Side-chain substitutions in a minibinder against a Herbiconiux protein

The target is a carboxypeptidase regulatory-like domain-containing protein from Herbiconiux, possibly just one domain of it: MEINETTELPSRRTALKIGAWSVPVVALAVATPTAAASNETSTNIVYQSYAGWTGGNFVLEAYIRTRADNTPVAGVQVTWTVVETGQVFSATTSSSGFARVDAPPSTVVGTPGFVDIASLDATHRLQVQGERPPV

The starting binder, a helical design of 86 residues, is: SEEEEEEEEEEKKLLTEVVELVSERFFDVQENKKKKGKKVLSNSELHQLIHKVAYQIFDEVKGLPKKDRRKEIERLIDPVAKALAQ

Co-folded model of the target and the binder:
């Protein structure tokens, strides 16, 4: 009965405290839609994107996919241009079409702030979420 | 130091992987909910939830051996994805 491996279930039940994670889904105080000015005829699309202060950084993300088949586009450059300042950040997509930059939390944006995302022929203007952390 | 920079780069790589895995699962859940005519989170709400979940999972798995991380990440995603699907 000392089969500790059969107690793997207790680690799921007690050590994970997963219940705490399931509660916040509804409580997000999210300000604005990210309705996009996208290129309706492009071969590639910005499938999903995000720009905002998360985890103490200015986070920039994008998923690039083909329009026809919704297939991830790997190995391509994505640029984010802060509309108000012209500052540019870039990263290359992974095999799942994902690119991410942790930009300095001091990054200057407008109020409201916007970034222009570009990769191949895909384009998207995204409103910056949240506010720069104090100090 | 080079050790501190290498460790920072490895942590960034892990966080990126966790965000990627959470995102892909949650995008699938949201698409399925849309097909069923259920209400879904806005794009902004979805990404904020993804990051909140990903940072918690990252903290849980960063102490594990690299070979064990992927399975544990996916295991931790499952109940949150189930909650989102409701």
């Amino acid at each position: 009965m000392e089969i500790n491996e059969t107690t793997e279930l207790p680690s799921r039940r007690t050590a994970l405290k997963i219940g705490a994670w399931s509660v916040p889904v509804v409580a997000l105080a999210v300000a604005t839609p990210t309705a996009a000015a996208s290129n309706e005829t492009s071969t590639n699309i910005v499938y999903q994107s995000y720009a905002g202060w998360t985890g103490g950084n200015f986070v920039l993300e994008a998923y690039i996919r083909t329009r026809a088949d919704n297939t991830p586009v790997a190995g391509v450059q994505v640029t984010w241009t802060v509309v108000e300042t012209g500052q540019v950040f870039s990263a290359t997509t992974s095999s799942s079409g994902f690119a991410r930059v942790d930009a300095p939390p001091s990054t200057v944006v407008g109020t409201p702030g916007f970034v222009d995302i570009a990769s191949l022929d895909a384009t998207h203007r995204l409103q910056v979420q949240g506010e720069r952390p104090p100090v | 130091s080079e050790e501190e920079e290498e460790e920072e780069e490895e942590e960034k790589k892990l966080l990126t992987e966790v965000v990627e895995l959470v995102s892909e699962r949650f995008f699938d859940v949201q698409e399925n909910k849309k097909k069923k005519g259920k209400k879904v989170l806005s794009n902004s709400e979805l990404h904020q939830l993804i990051h909140k979940v990903a940072y918690q999972i990252f903290d849980e798995v960063k102490g594990l051996p690299k070979k064990d991380r992927r399975k544990e990440i996916e295991r931790l995603i499952d109940p949150v994805a189930k909650a989102l699907a409701q």

The site consists mostly of target strands, which present the aromatics Tyr47, Tyr50, Tyr63 and Phe98 among polar residues such as Gln48, Thr54, Glu61, Ser94 and Arg100. Loops add Trp21, Ser96 and Gln129. The binder lays its first helix along Phe98, Tyr63 and Tyr47, and its second along Tyr50 and Thr54, while the third reaches Trp21. All structures and outcomes here are computed predictions, with no measured affinity behind them. Each mutant is made from the incumbent, the best design so far, and compared with it.

The first mutant changes binder glutamate 31 to methionine and serine 44 to phenylalanine. Glu31 only grazes the target's Tyr47, while Ser44 hydrogen bonds to the target's Gln129. The pair ranks lower than the starting design, which stays the incumbent. Met31 still only grazes Tyr47, and Phe44 gives up the hydrogen bond to rest against Tyr50 and Gln129 in a shifted pose. The bulky ring may fit poorly, but either substitution could be responsible.

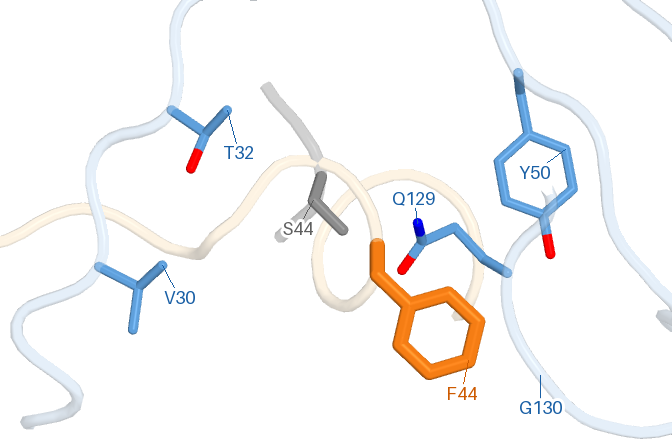
Serine 44 to phenylalanine near target Tyr50 and Gln129, with the old side chain in gray, the new one in orange and target residues in blue. Dashes in these pictures mark polar contacts in a single prediction; the text follows the consensus of the predictions, so the two can differ.

Next, threonine 16 goes to aspartate in the binder's first helix, where the threonine packs against the target's Phe98 and Arg100. This mutant underperforms badly in silico. Asp16 stays against Arg100 and forms a salt bridge with it, but loses Phe98, and as the pose shifts, binder Phe27 comes off target Tyr47. Threonine has a methyl group to offer an aromatic ring, and an exposed charge pair probably cannot make up for losing that contact.

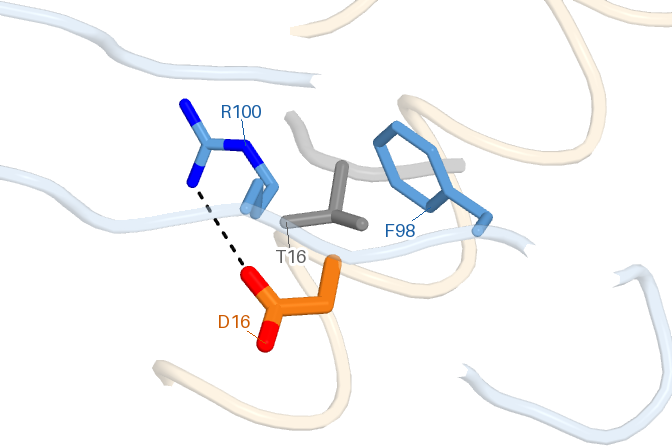
Threonine 16 to aspartate, with target Phe98 and Arg100.

Binder serine 23 to tyrosine comes with histidine 51 to methionine. Ser23 both packs against and hydrogen bonds to target Tyr63. His51 sits against target Tyr50, Thr54 and Glu61, hydrogen bonding to the glutamate. The result is far inferior by the score, and the complex cannot be modelled with confidence, so there are no new contacts to read. Tyrosine may be too large for the serine's place, and methionine cannot replace histidine's hydrogen bond, but the two effects cannot be separated.

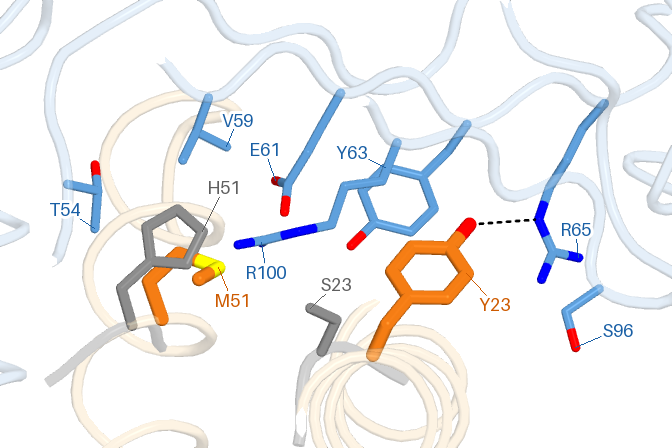
Serine 23 to tyrosine and histidine 51 to methionine, among target residues including Thr54, Glu61 and Tyr63.

Another mutant combines valine 22 to threonine with serine 44 to lysine. The binder's Val22 has no stable contact with the target, and Ser44 has its hydrogen bond to Gln129. This one outperforms the starting design in silico and becomes the incumbent, carrying both substitutions forward. Thr22 makes no lasting contact either, while Lys44 lies against target Gln129 in a shifted pose. The serine's hydrogen bond is evidently dispensable. A long, flexible side chain may suit this spot, though Thr22 could contribute indirectly.

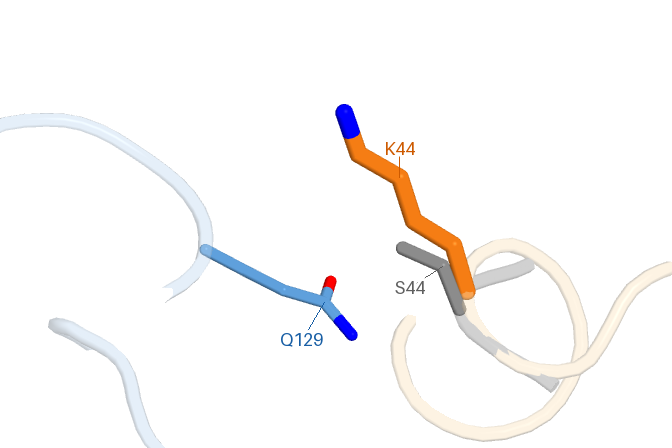
Serine 44 to lysine beside target Gln129, with the old binder laid onto the new pose.

On this background, binder threonine 16 changes to aspartate, again starting from contacts with target Phe98 and Arg100. The mutant ranks lower. Asp16 makes the salt bridge to Arg100 but no longer touches Phe98. The pose shifts, binder Val19 also loses Phe98, and binder His47 gains a hydrogen bond to the backbone of target Ser49. The new polar contacts apparently do not pay for uncovering the ring.

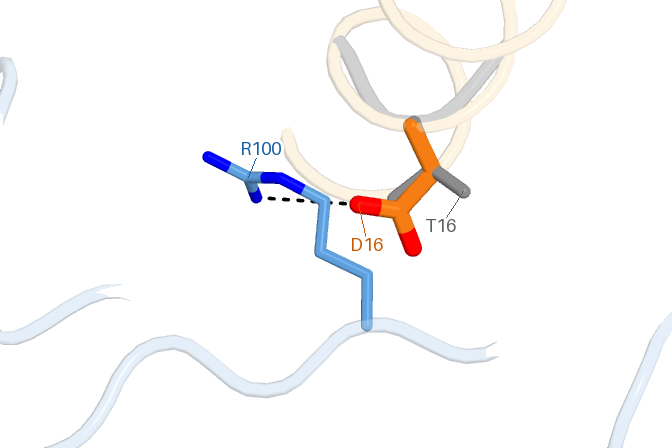
Threonine 16 to aspartate beside target Arg100, with the old binder superimposed on the new pose.

Binder leucine 15 to tyrosine is then paired with lysine 39 to arginine. Leu15 just brushes target Arg100, and Lys39 sits in a loop with no regular partner on the target. By the score, the mutant is much inferior to the incumbent. Tyr15 packs against Arg100 and Arg39 finds no partner, but the binder now adopts a different pose. The large ring may disturb the original arrangement, although the loop substitution cannot be excluded.

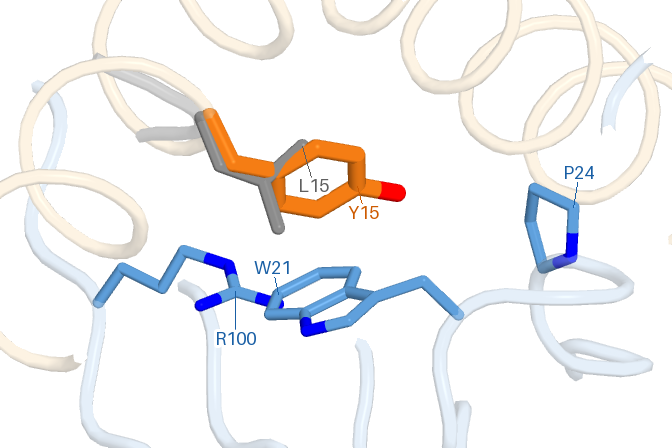
Leucine 15 to tyrosine with target Trp21, Pro24 and Arg100, the old binder laid onto the new pose.

Glutamate 20 to methionine alters a binder residue that hydrogen bonds to target Ser94 and Ser96 and packs against Ser96 and Phe98. It ranks far lower. Met20 retains the packing in a shifted pose, but both hydrogen bonds are gone. Since methionine is roughly the same length, the likely lesson is that the carboxylate matters, as an acceptor for the two serines.

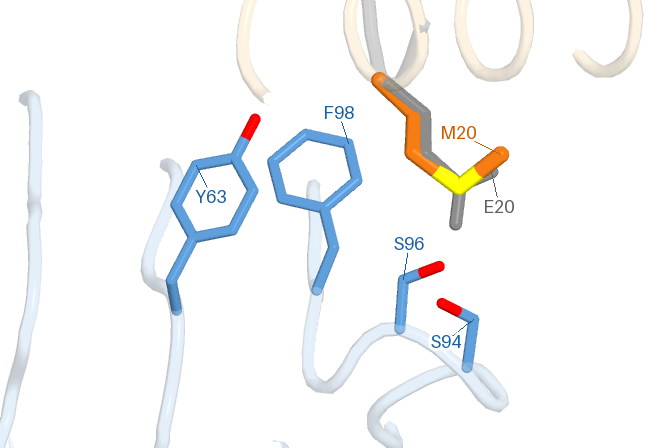
Glutamate 20 to methionine with target Tyr63, Ser94, Ser96 and Phe98, the old binder overlaid on the new pose.

Lysine 39 to histidine changes the binder's loop alone, where the lysine has no consistent target contact. The mutant ranks about level with the incumbent and is not kept. His39 also stays unengaged. The pose shifts and binder Leu49 meets target Trp21, with no evident benefit.

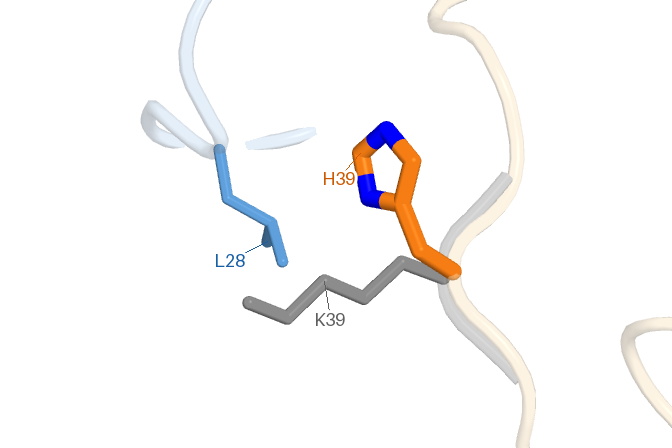
Lysine 39 to histidine near target Leu28, with the old binder laid onto the new pose.

Binder leucine 15, in marginal contact with target Arg100, next becomes isoleucine. This mutant is superior by the score and takes over as the incumbent. Ile15 touches Arg100 just as lightly, so the contacts do not explain the gain. The pose does shift, and perhaps the differently branched side chain alters how the helix settles.

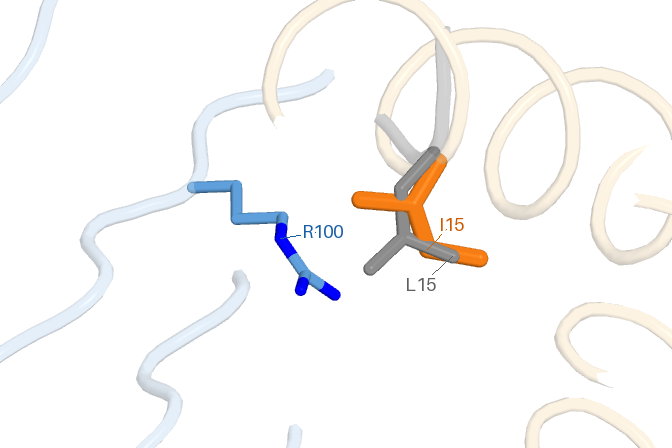
Leucine 15 to isoleucine near target Arg100, with the old binder superimposed on the new pose.

With Ile15 now beside it, binder threonine 16 goes to aspartate. The threonine still rests on target Phe98 and Arg100. The mutant underperforms by a wide margin in silico. Asp16 again has the Arg100 salt bridge without the Phe98 contact, and in the shifted pose binder Tyr55 stops packing against target Thr54. The distant losses vary between backgrounds, so the missing contact with Phe98 is the likeliest common cause.

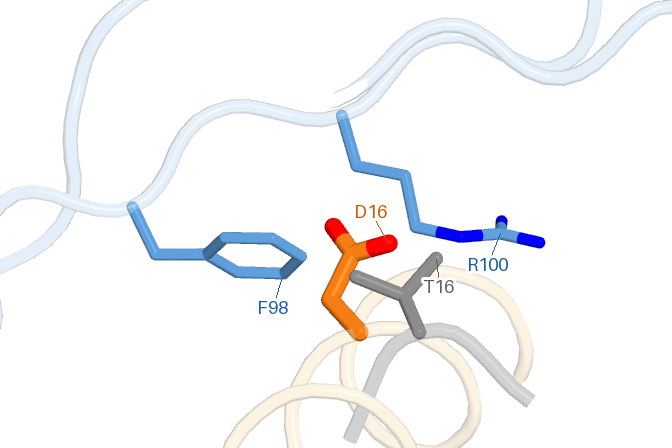
Threonine 16 to aspartate, shown with target Phe98 and Arg100.

Glutamate 20 to lysine reverses the charge of the binder residue that bridges target Ser94 and Ser96 and lies against Phe98. It ranks far below the incumbent, and no reliable pose emerges. Lysine's amine cannot accept hydrogen bonds as a carboxylate does, so this result and the methionine one both suggest a need for an acceptor here.

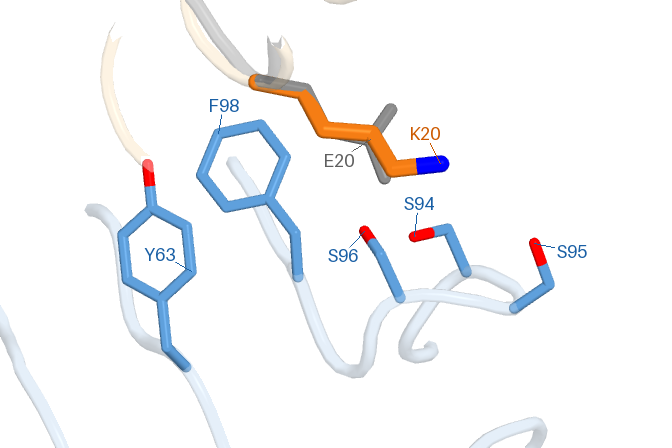
Glutamate 20 to lysine near target Ser94, Ser96 and Phe98, with the mutant laid onto the earlier design's pose.

One helical turn along, binder glutamate 24 changes to leucine. Glu24 hydrogen bonds to target Ser96. The mutant outperforms the incumbent in silico and replaces it. Leu24 drops the hydrogen bond and packs against target Tyr63 as the pose shifts. Covering an aromatic ring with a nonpolar side chain is probably worth more than a second glutamate reaching for Ser96.

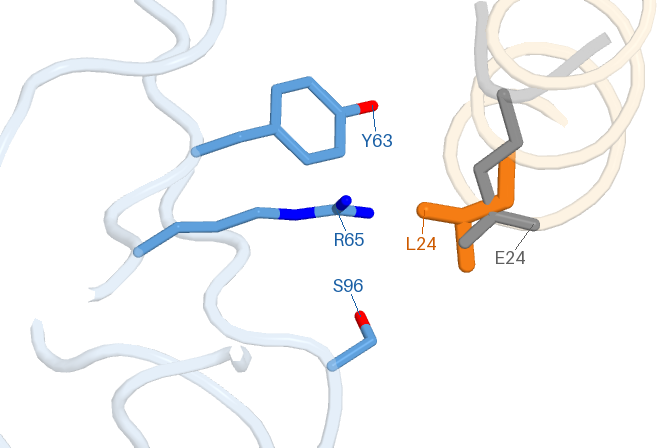
Glutamate 24 to leucine, with target Tyr63, Arg65 and Ser96.

Aspartate 78 to glutamate falls in the binder's third helix, at a residue with no persistent target contact. The score is essentially unchanged, and the incumbent stays. The pose shifts, but Glu78 makes no steady contact either, and it keeps the same charge.

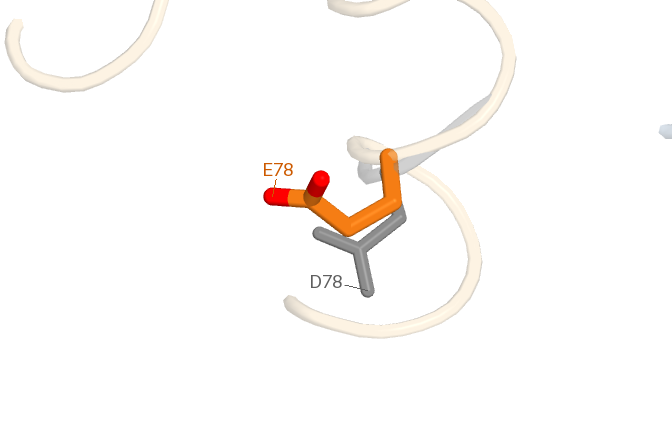
Aspartate 78 to glutamate, with the old binder laid onto the new pose and no target residue close enough to draw.

In the binder's second helix, glutamate 60 becomes isoleucine. Glu60 has no regular target partner. The two designs rank about equally, so the substitution is dropped. Despite a shift in pose, Ile60 remains off the interface, which probably explains why such a large chemical change matters so little.

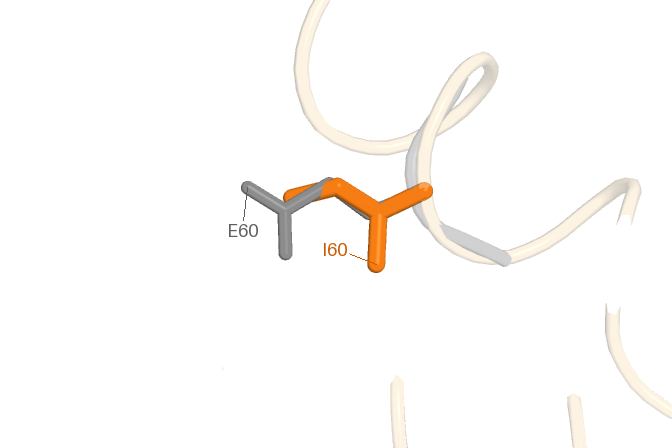
Glutamate 60 to isoleucine, with the old binder overlaid on the new pose and no target residue near enough to show.

Binder threonine 16 to aspartate now comes with asparagine 43 to glutamine. Thr16 packs against target Phe98 and Arg100, while Asn43 only skims target Gln48 and Gln129. The mutant is inferior by the score. In a shifted pose, Gln43 makes the same faint contacts, and Asp16 trades its packing for the salt bridge. The earlier single substitutions make the aspartate the main suspect.

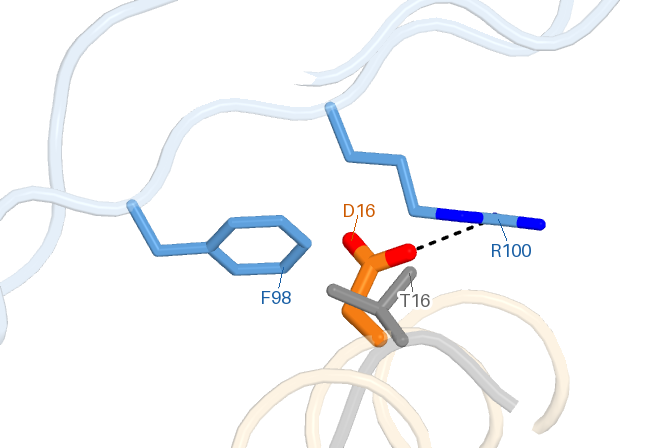
Threonine 16 to aspartate beside target Phe98 and Arg100.

Binder leucine 24 to glutamine is combined with glutamine 56 to alanine. Leu24 lies against target Tyr63, and Gln56 has no stable target contact. This pair underperforms in silico and is not kept. The pose shifts, Gln24 leaves Tyr63 for Ser96, and Ala56 comes against target Trp21. That fits a preference for nonpolar packing at position 24, though the alanine may share the blame.

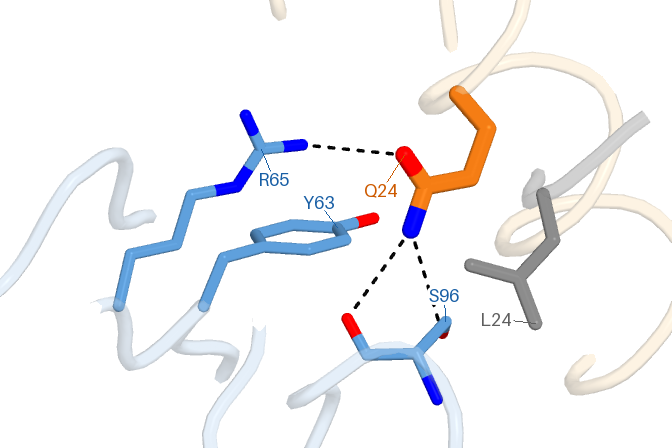
Leucine 24 to glutamine, with target Tyr63, Arg65 and Ser96.

The best design overall carries leucine 15 to isoleucine, valine 22 to threonine, glutamate 24 to leucine and serine 44 to lysine. It ranks far higher than the start, and its interface is predicted with confidence.

Its sequence is: SEEEEEEEEEEKKLITEVVELTSLRFFDVQENKKKKGKKVLSNKELHQLIHKVAYQIFDEVKGLPKKDRRKEIERLIDPVAKALAQ

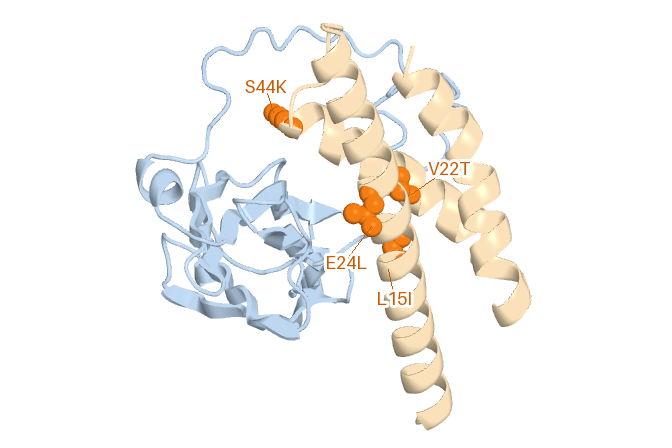
The whole final complex, with the target in pale blue, the binder in pale orange and the side chains that differ from the start as orange spheres.

What the predictions favor against this target is nonpolar cover for its aromatic rings, together with a few well-placed hydrogen bonds. On the binder's first helix, that means threonine at 16 against target Phe98 and Arg100, glutamate at 20 for target Ser94 and Ser96, and leucine at 24 on target Tyr63. Isoleucine is preferred to leucine at 15, for reasons that remain unclear. Binder Ser23 also bonds to Tyr63, while Phe27 covers target Tyr47, Gln48 and Tyr63, and Glu31 ends up hydrogen bonded to Tyr47.

On the second helix, the favored design has Lys44 against target Gln129, His47 on target Gln48 and Tyr50, His51 on target Tyr50, Thr54 and Glu61, and Tyr55 on target Thr54 and Gly55 with a hydrogen bond to Arg100. Those positions are untested or changed only in pairs, so their exact needs are less certain. The substitutions tried singly at binder positions 39, 60 and 78 make little difference. The predictions argue against aspartate at 16 despite its salt bridge, against methionine or lysine at 20 and, more tentatively, against large aromatics at 15, 23 and 44.